# Reading a basic surface: a minibinder against a DUF2218 domain

The target is a DUF2218 domain-containing protein from Actinomycetaceae. Structures and binding outcomes alike are computed here, never measured, so whether any of these designs really binds is unknown.

Target sequence: MESVAVVATDRAERYGKQLVGHMSRKISGEWTGQSGYLDFNGRGRVELSAGADALKLELTSDDSETERLEEIVGVHLARFGSKDGMSVAWNRKSSEAGTVQGPYSEEDMKAFAEARKARQKA

Starting design, a 73-residue minibinder: SEEERRRRRRERLLPTLEYLLPVYEAEPGGDAEEIRQAIEELRSAEDDEDFEMLYNYYYYAYGVEAEEYLREQ

The two are predicted to dock like this:
């Protein structure tokens, strides 16, 4: 499956660098200049490219992984950009509807923290 | 001022995480690795704007929790 998100922002390079830097501690990834990638252990790969007005995300994945990888990338990015009202909307090459993450309010960010605490105690 | 108060809260996040780290290391299944990563990222922030993005990302996860824990001590 191929899925693309074009995330409107005038801070695309900074968000791309931050997202890849954060996630590359857990999975393979690298940010250089105005582009980078994240590789999800061979199940999918996101290419990231920063423009003046947008961060472009190009996901290629196994069909069964597409929804989850869209969510993983989109949730992390929209959380970094929550104060800017960032929204990540995926457009799949197929006729299937892509997922949407964000924008996240302060209450949404608190809910993420509560969900994390519940998983730790479980 | 309001700006100074926010700055002091931001400056307290890293020390608070450093305080919590040994608590989470002592707990089976604790989330110590994420706290270590947060500390490394905040210490490595190249400028104030990078720090603000990391602060916004981590504050709701750990800053609020840490303040509640310390208040209850």
């Amino acid at each position: 499956m191929e899925s693309v998100a074009v995330v409107a922002t005038d801070r695309a390079e900074r968000y791309g660098k931050q997202l890849v830097g954060h996630m590359s501690r857990k999975i393979s990834g690298e940010w250089t200049g105005q582009s980078g990638y994240l590789d999800f252990n061979g199940r999918g790969r996101v290419e990231l490219s920063a423009g003046a007005d947008a961060l472009k995300l190009e996901l290629t994945s196994d069909d069964s992984e597409t929804e989850r990888l869209e969510e993983i990338v989109g949730v992390h990015l929209a959380r970094f950009g929550s104060k800017d009202g960032m929204s990540v909307a995926w457009n799949r090459k197929s006729s299937e509807a892509g997922t949407v993450q964000g924008p996240y309010s302060e209450e949404d960010m608190k809910a993420f923290a509560e969900a994390r605490k519940a998983r730790q105690k479980a | 001022s309001e700006e100074e108060r926010r700055r002091r809260r931001r400056e307290r996040l890293l020390p608070t995480l450093e305080y919590l780290l040994p608590v989470y290391e002592a707990e089976p299944g604790g989330d110590a690795e994420e706290i270590r990563q947060a500390i490394e990222e905040l210490r490595s922030a190249e400028d104030d704007e990078d720090f603000e993005m990391l602060y916004n990302y981590y504050y709701y996860a750990y800053g609020v929790e840490a303040e509640e824990y310390l208040r209850e001590q």

The starting design is helical, and it meets the target mainly through helix 2, helix 3 and the loops beside them. The target's side of the interface is rich in arginine and lysine. Binder acids answer many of them: Glu40 and Glu41 pair with target Arg25, Asp47 and Glu49 with Arg14, and Glu65 with Arg116. Between these charges, binder Tyr57 and Tyr60 lie against target residues including His22, Phe80 and Met109.

Each candidate below carries one or more replacements and is compared with the template, meaning the best design so far.

## 1. Helix 2 position 33 and helix 3 position 58

Problem: What happens when Glu33 to Asp and Tyr58 to Trp are made together?

Solution: The pair is predicted to boost binding, and it becomes the new template. Tyr58 hydrogen-bonds to target His22; Trp58 packs against that histidine instead, perhaps helped by its larger aromatic surface. Asp33 only grazes Arg25. Elsewhere, Tyr60 gains a hydrogen bond to Glu106, while Glu41 loses its salt bridge with Arg25. The two replacements can't be separated.

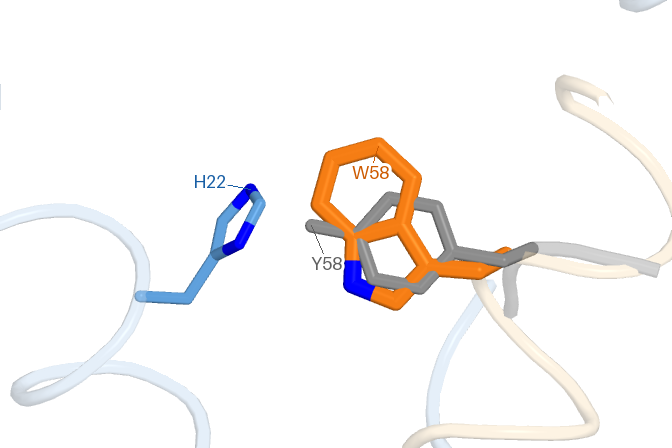
Tyr58 to Trp beside target His22, with the old side chain in gray, the new one in orange and the target in blue. The close-ups each come from a single predicted structure, whose polar contacts are dashed; a bond that most other predictions lack is treated as absent in the text.

## 2. A shorter acid and a longer aliphatic

Problem: Can Glu40 to Asp on helix 2 and Val64 to Ile on helix 3 improve the template?

Solution: This candidate is predicted to bind much more tightly, and both replacements are carried forward. In the current template neither position holds a steady contact. Asp40 forms a salt bridge with target Arg25, and Ile64 packs on Lys110. Opposite charge at 40 and a slightly larger greasy side chain at 64 plausibly both help, though their shares are unknown.

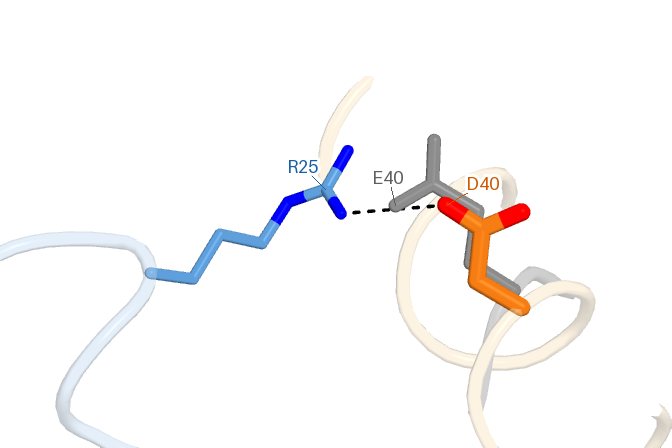
Glu40 to Asp, shown with target Arg25.

## 3. Positions 52 and 57 on helix 3

Problem: Does the interface accept Glu52 to Arg together with Tyr57 to Leu?

Solution: Binding is predicted to diminish sharply, so the template stands. Tyr57 hydrogen-bonds to His22 and packs on His22, His76, Arg79 and Phe80. Leu57 keeps much of that packing but loses His76 and, having no polar group, the hydrogen bond. Arg52 finds no steady partner, whereas Glu52 at least lies near Lys83. Ile64 also lets go of Lys110, while Glu68 gains a salt bridge with Lys117.

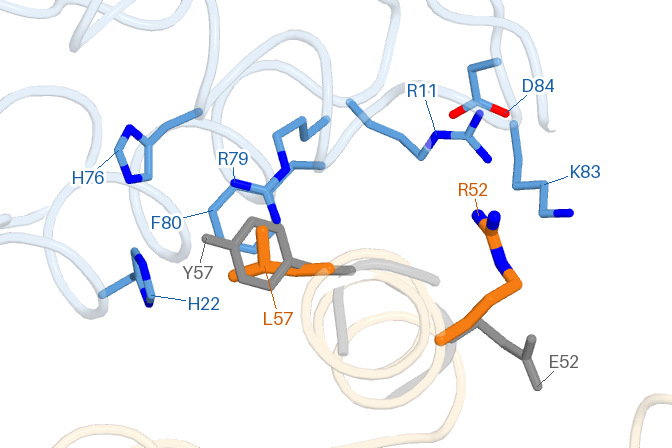
Tyr57 to Leu and Glu52 to Arg, with target residues including His22, Phe80 and Lys83.

## 4. Four changes across two helices

Problem: How does the template respond to Asp40 to Arg and Glu41 to Tyr on helix 2, plus Ala61 to Gln and Tyr62 to Gln on helix 3?

Solution: The candidate is predicted to bind far more weakly and is dropped. The model no longer settles on a docked arrangement, so there are no new contacts to read. At stake are Asp40's salt bridge with Arg25, Glu41's contacts with His22, and the hold on Arg116 by Ala61's backbone and Tyr62's side chain. Arg40 would bring positive charge toward Arg25, a likely but unisolated problem.

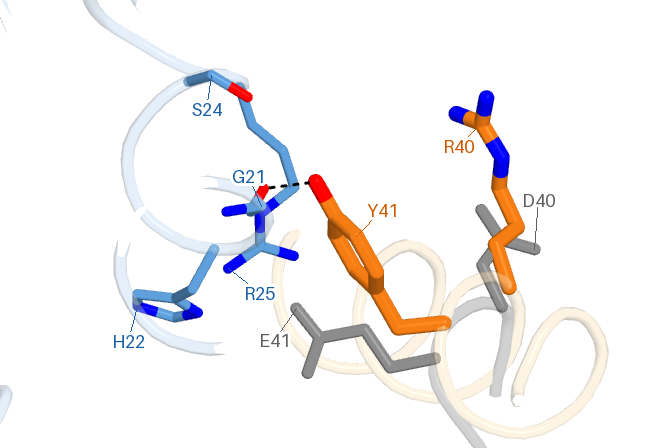
Glu41 to Tyr and Asp40 to Arg, near target His22 and Arg25.

## 5. A loop acid and a helix 3 tyrosine

Problem: What do Glu46 to Asn in the loop and Tyr60 to Asp on helix 3 do together?

Solution: A large loss of binding is predicted, and the template is kept. Again the predicted docking is too uncertain to interpret. In the template, Glu46 pairs with Lys17, while Tyr60 packs on Glu106, Met109 and Lys110 and hydrogen-bonds to Glu106. Asp60 is small and would place a negative charge near Glu106, which may be part of the trouble.

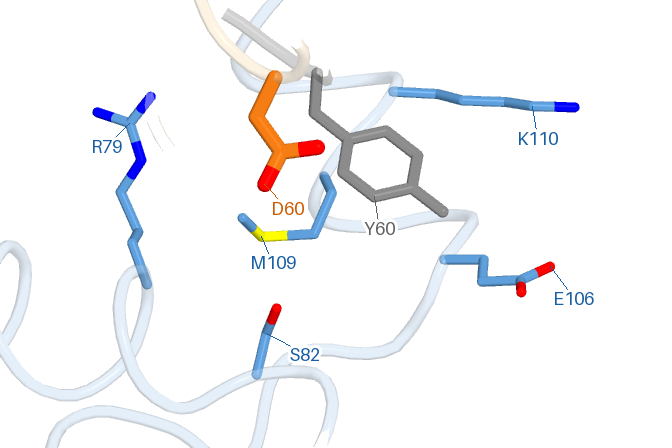
Tyr60 to Asp, among target residues Glu106, Met109 and Lys110.

## 6. Trading polar and aromatic groups

Problem: Can the template take Gln37 to Ala, Met53 to Tyr, Tyr57 to Phe and Ala61 to Glu at once?

Solution: It is predicted to bind much more weakly with all four, so none is kept. There are gains: Tyr53 hydrogen-bonds to Asp84, and Glu61 forms salt bridges with Arg79 and Arg116. But Ala37 gives up two hydrogen bonds to His22, one of them to its backbone, and Phe57 gives up another. Phenylalanine lacks tyrosine's hydroxyl, which fits that last loss. Asn56, Tyr62 and Ile64 lose contacts too.

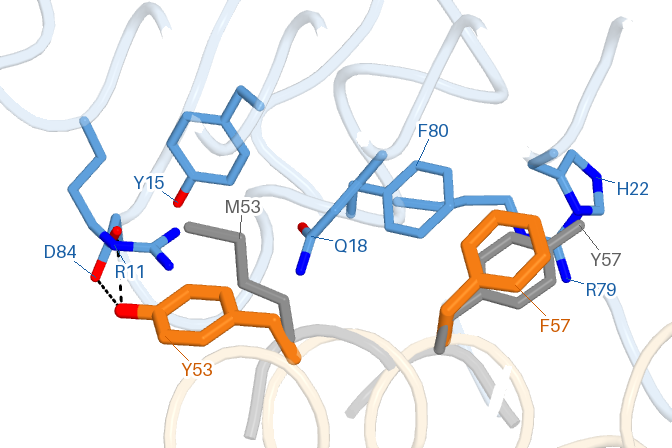
Met53 to Tyr and Tyr57 to Phe, with target Tyr15, His22 and Asp84 among the residues drawn.

## 7. Acids at 46 and 49

Problem: Could Glu46 to Leu in the loop and Glu49 to Tyr at the start of helix 3 serve better than two acids?

Solution: The prediction is a steep drop in binding, and the template remains. Leu46 loses the salt bridge with Lys17 and gains nothing steady. Tyr49 packs on Arg11, Arg14 and Tyr15 and hydrogen-bonds to Tyr15, but Glu49's salt bridges with both arginines are gone. Asp50 also loses Lys17. Giving up negative charge beside so many basic residues is a plausible cause.

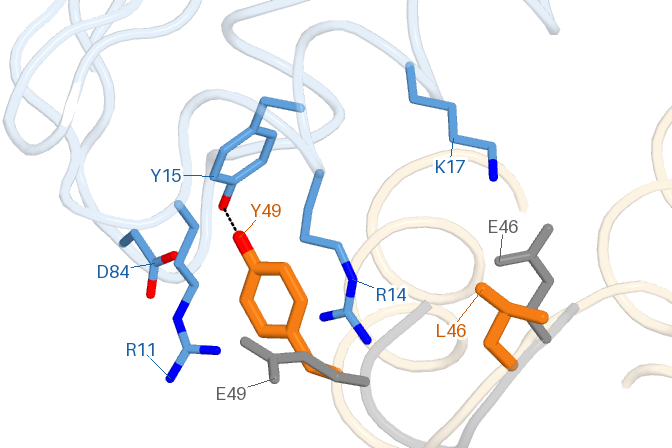
Glu49 to Tyr and Glu46 to Leu, near target Arg11, Arg14, Tyr15 and Lys17.

## 8. Four positions, less negative charge

Problem: What follows from Glu34 to Ala, Glu46 to Leu, Tyr60 to Arg and Glu65 to Lys?

Solution: Much weaker binding is predicted, and the candidate is set aside. No trustworthy docked arrangement emerges. The template's Glu34, Glu46 and Glu65 pair with Lys26, Lys17 and Arg116 respectively, and Tyr60 packs beside Lys110. These replacements remove three negative charges and add two positive ones, a poor match for a basic surface.

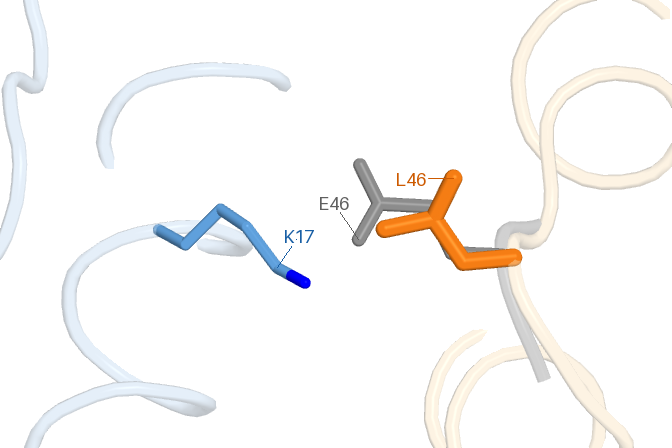
Glu46 to Leu near target Lys17, with the variant laid onto the earlier design's pose.

## 9. Around the target's His22

Problem: Do Gln37 to Trp on helix 2 and Tyr57 to Asp on helix 3 suit the template?

Solution: Together they are predicted to diminish binding severely, so the template is unchanged. The docking is not reliably predicted. Gln37 normally makes two hydrogen bonds to His22 and packs on Arg25, while Tyr57 covers His22, His76, Arg79 and Phe80. Asp57 is too small and polar to replace that aromatic packing, which may explain part of the loss.

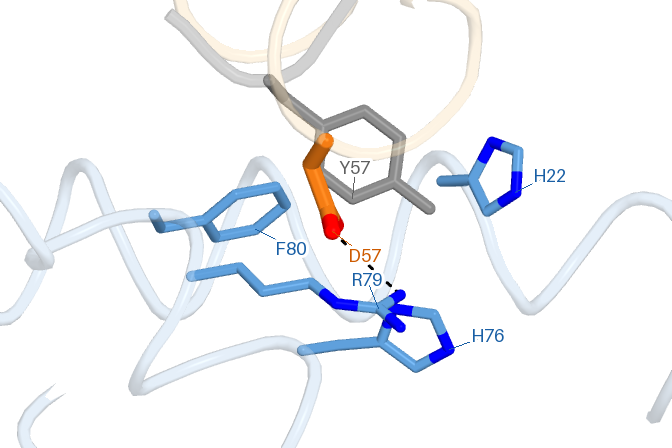
Tyr57 to Asp, with target His22, His76, Arg79 and Phe80.

## 10. Four positions along helix 3

Problem: How do Met53 to Tyr, Tyr57 to Phe, Ile64 to Val and Glu65 to Lys fare as a set?

Solution: They are predicted to bind far more weakly than the template, which stays in place. Tyr53 gains a hydrogen bond to Asp84, and Phe57 keeps all of Tyr57's packing but not its hydrogen bond to His22. Val64 loses Lys110, and Lys65 loses Arg116, as expected when like charges meet. Glu34 shifts from Lys26 to Arg116, evidently without making up the difference.

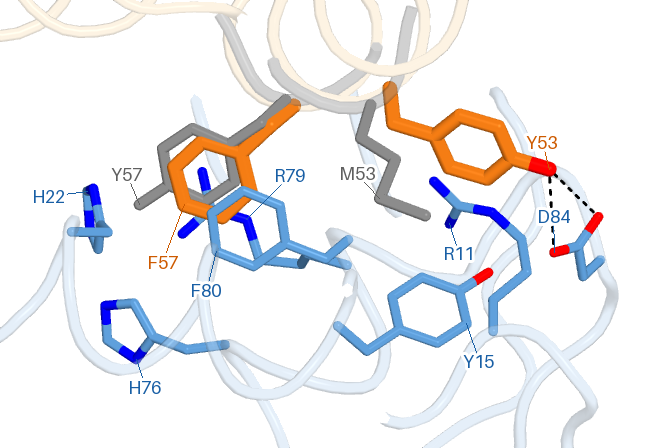
Met53 to Tyr and Tyr57 to Phe, with target Tyr15, His22 and Asp84 among the residues drawn.

## 11. Two loops and two helices

Problem: Is there room for Asp31 to Tyr, Glu41 to Tyr, Asp47 to Ala and Tyr60 to His?

Solution: A heavy loss of binding is predicted, and nothing is carried forward. The model finds no dependable docking. In the template, Asp31 bridges to Arg116 and hydrogen-bonds to Gln120, Glu41 contacts His22, Asp47 pairs with Arg14, and Tyr60 packs on Met109 and its neighbors. Losing three acids may well hurt here, but no single replacement can be blamed.

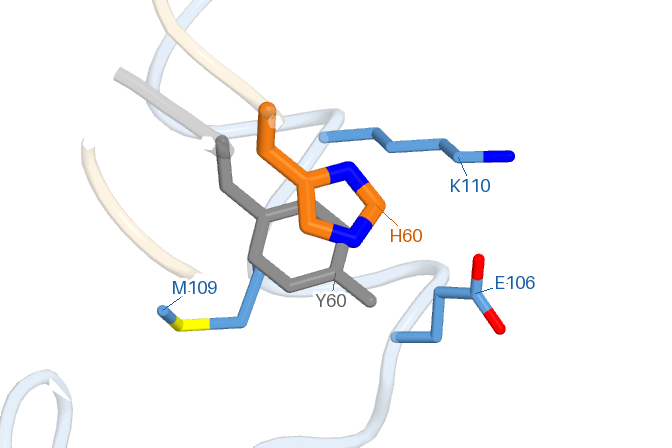
Tyr60 to His near target Glu106, Met109 and Lys110, with the variant laid onto the earlier design's pose.

## 12. Reshaping the start of helix 3

Problem: What do Thr16 to Ala, Glu46 to Pro, Met53 to Ile and Leu54 to Ala achieve together?

Solution: The set is predicted to bind more tightly, and it becomes the template. Ile53 keeps Met53's packing on Arg11, Arg14 and Tyr15 and adds Gln18 and Phe80, a good match for a greasy side chain. Ala54 touches Gln18 only lightly, Pro46 gives up the salt bridge with Lys17, and Ala16 makes no steady contact. Glu41 gains a hydrogen bond to Gln18 and Tyr24 one to Arg116, while Asp31 and Glu34 lose salt bridges. Credit belongs to the group.

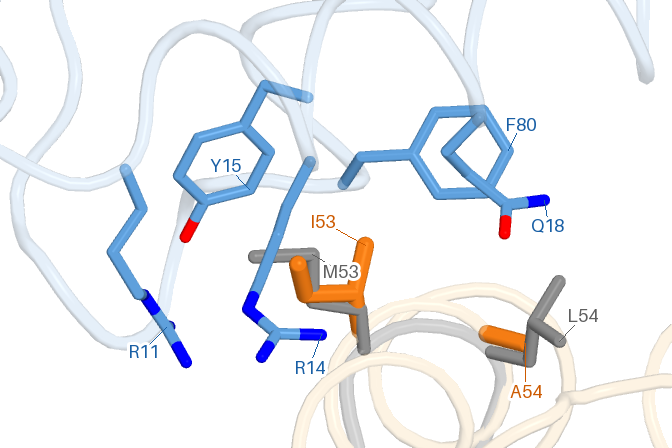
Met53 to Ile and Leu54 to Ala, with target Arg11, Arg14, Tyr15, Gln18 and Phe80.

## 13. Arginines moved around

Problem: What if Arg9 to Asn on helix 1 is joined by Glu65 to Arg on helix 3?

Solution: This candidate is predicted to diminish binding, so the template holds. Asn9 relieves a like-charge approach to Lys83. Arg65, however, swaps a salt bridge with Arg116 for packing on Lys117, and Tyr24, Ala61 and Tyr62 all lose their contacts with Arg116. Repulsion between Arg65 and Arg116 is a reasonable suspicion.

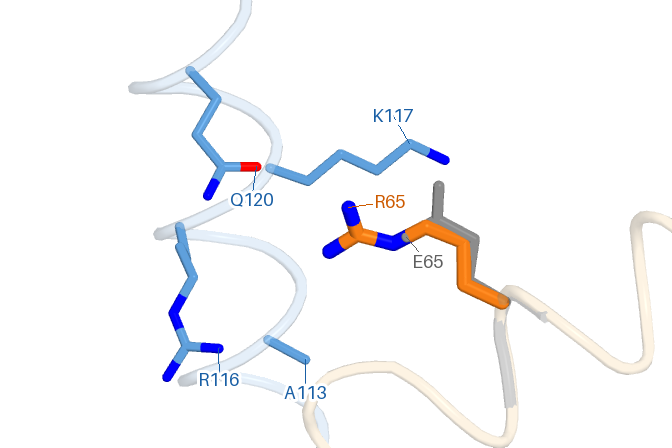
Glu65 to Arg, near target Arg116 and Lys117.

## 14. Helix 1 with fewer charges

Problem: Does trimming positive charge with Arg6 to Ala and Arg9 to Asn matter?

Solution: Predicted binding is essentially unchanged, and the template is retained. Arg6 has no steady target contact before or after. Asn9 again removes the like-charge approach to Lys83, with no visible benefit. Since Arg9 to Asn is neutral in this company, the previous candidate's loss more likely traces to Arg65.

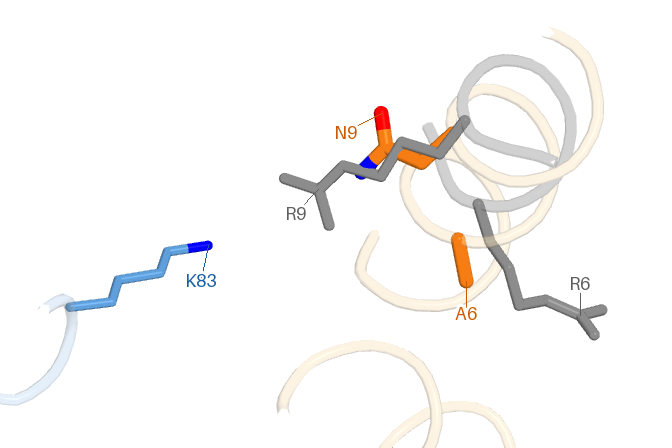
Arg9 to Asn and Arg6 to Ala, with target Lys83.

## 15. A bigger aromatic at position 60

Problem: Can Arg5 to Tyr, Glu52 to Lys, Asn56 to Gly and Tyr60 to Trp be combined?

Solution: The combination is predicted to bind far more weakly, and the template survives. No clear docked arrangement remains. Asn56 hydrogen-bonds to Ser82 and to the backbone of Arg79 and Phe80; glycine has no side chain to do that. Trp60 stays aromatic but lacks tyrosine's hydroxyl, and its own effect can't be isolated.

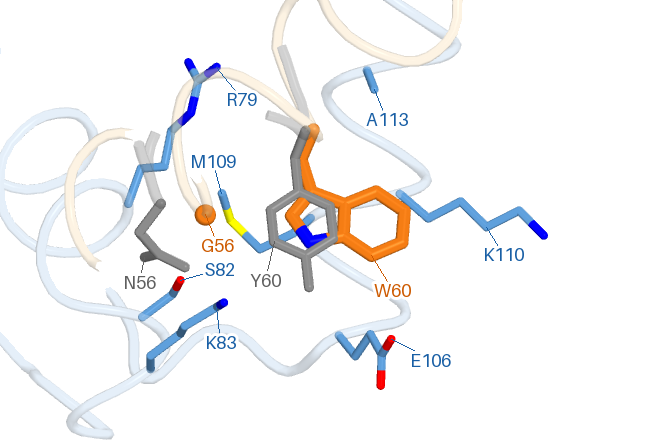
Tyr60 to Trp and Asn56 to Gly, with target Arg79, Ser82, Glu106 and Met109 among the residues drawn.

## 16. Small additions away from the core contacts

Problem: Do Val23 to Leu on helix 1 and Gly30 to Ala in the loop change anything?

Solution: No real change in binding is predicted, and the template is kept. Position 23 has no steady target contact with either residue, and Ala30 merely brushes Gln120. Adding so little contact plausibly adds little binding.

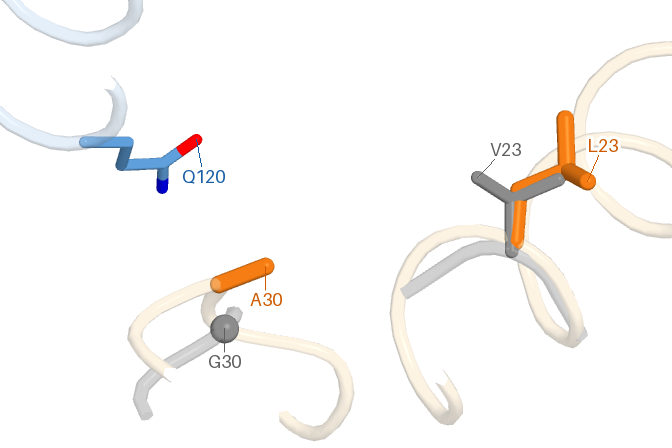
Gly30 to Ala and Val23 to Leu, with target Gln120.

## 17. Tryptophan in the loop, glutamate on helix 3

Problem: How does the template take Asp47 to Trp and Ala61 to Glu?

Solution: Binding is predicted to fall steeply, so neither replacement is adopted. Glu61 gains salt bridges with Arg79 and Arg116 and keeps its backbone hydrogen bond to Arg116. Trp47, which is uncharged, loses Asp47's salt bridge with Arg14. Glu49 also releases Arg14, Asp50 releases Lys17, and Tyr57 loses its hydrogen bond to His22. The new bridges evidently don't compensate.

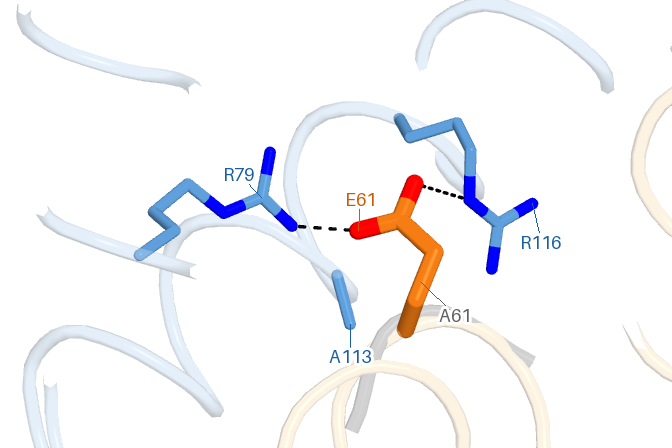
Ala61 to Glu, with target Arg79, Ala113 and Arg116.

## The best design, and what this target wants

The overall best is the candidate from trial 12, predicted to bind far more tightly than the starting design.

Final design: SEEERRRRRRERLLPALEYLLPVYEAEPGGDADEIRQAIDELRSAPDDEDFEIAYNYWYYAYGIEAEEYLREQ

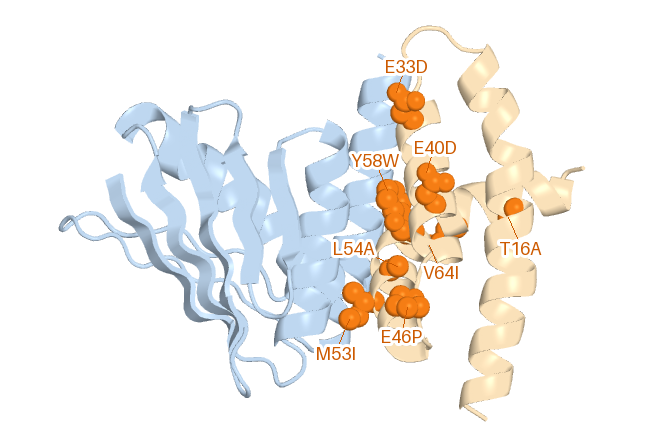
The whole final complex, with the target in pale blue, the binder in pale orange and the side chains that differ from the start as orange spheres.

The predictions favor acids facing the target's arginines and lysines: Asp40 toward Arg25, Asp47 and Glu49 toward Arg14, Asp50 toward Arg14 and Lys17, and Glu65 toward Arg116. Positive replacements at 40 and 65 appear only in losing candidates. Not every salt bridge is essential, though: Pro46 gives one up within a winning set.

Helix 3 also needs its tyrosines. Every replacement tried at 57 or 60 sits in a heavily losing candidate, though always in company, so keeping both is the cautious choice. Trp58 against His22, Ile53 across Arg11 to Phe80, and Ile64 on Lys110 all arrive in winning sets. Polar Gln37 and Asn56 are worth keeping for their hydrogen bonds.

What to avoid is extra positive charge at the interface, and the assumption that a new contact pays for a lost one. Tyr53 and Glu61 both gain partners, yet only in candidates that lose. Positions 6, 9, 23 and 30 look permissive, and changing them offers little predicted gain.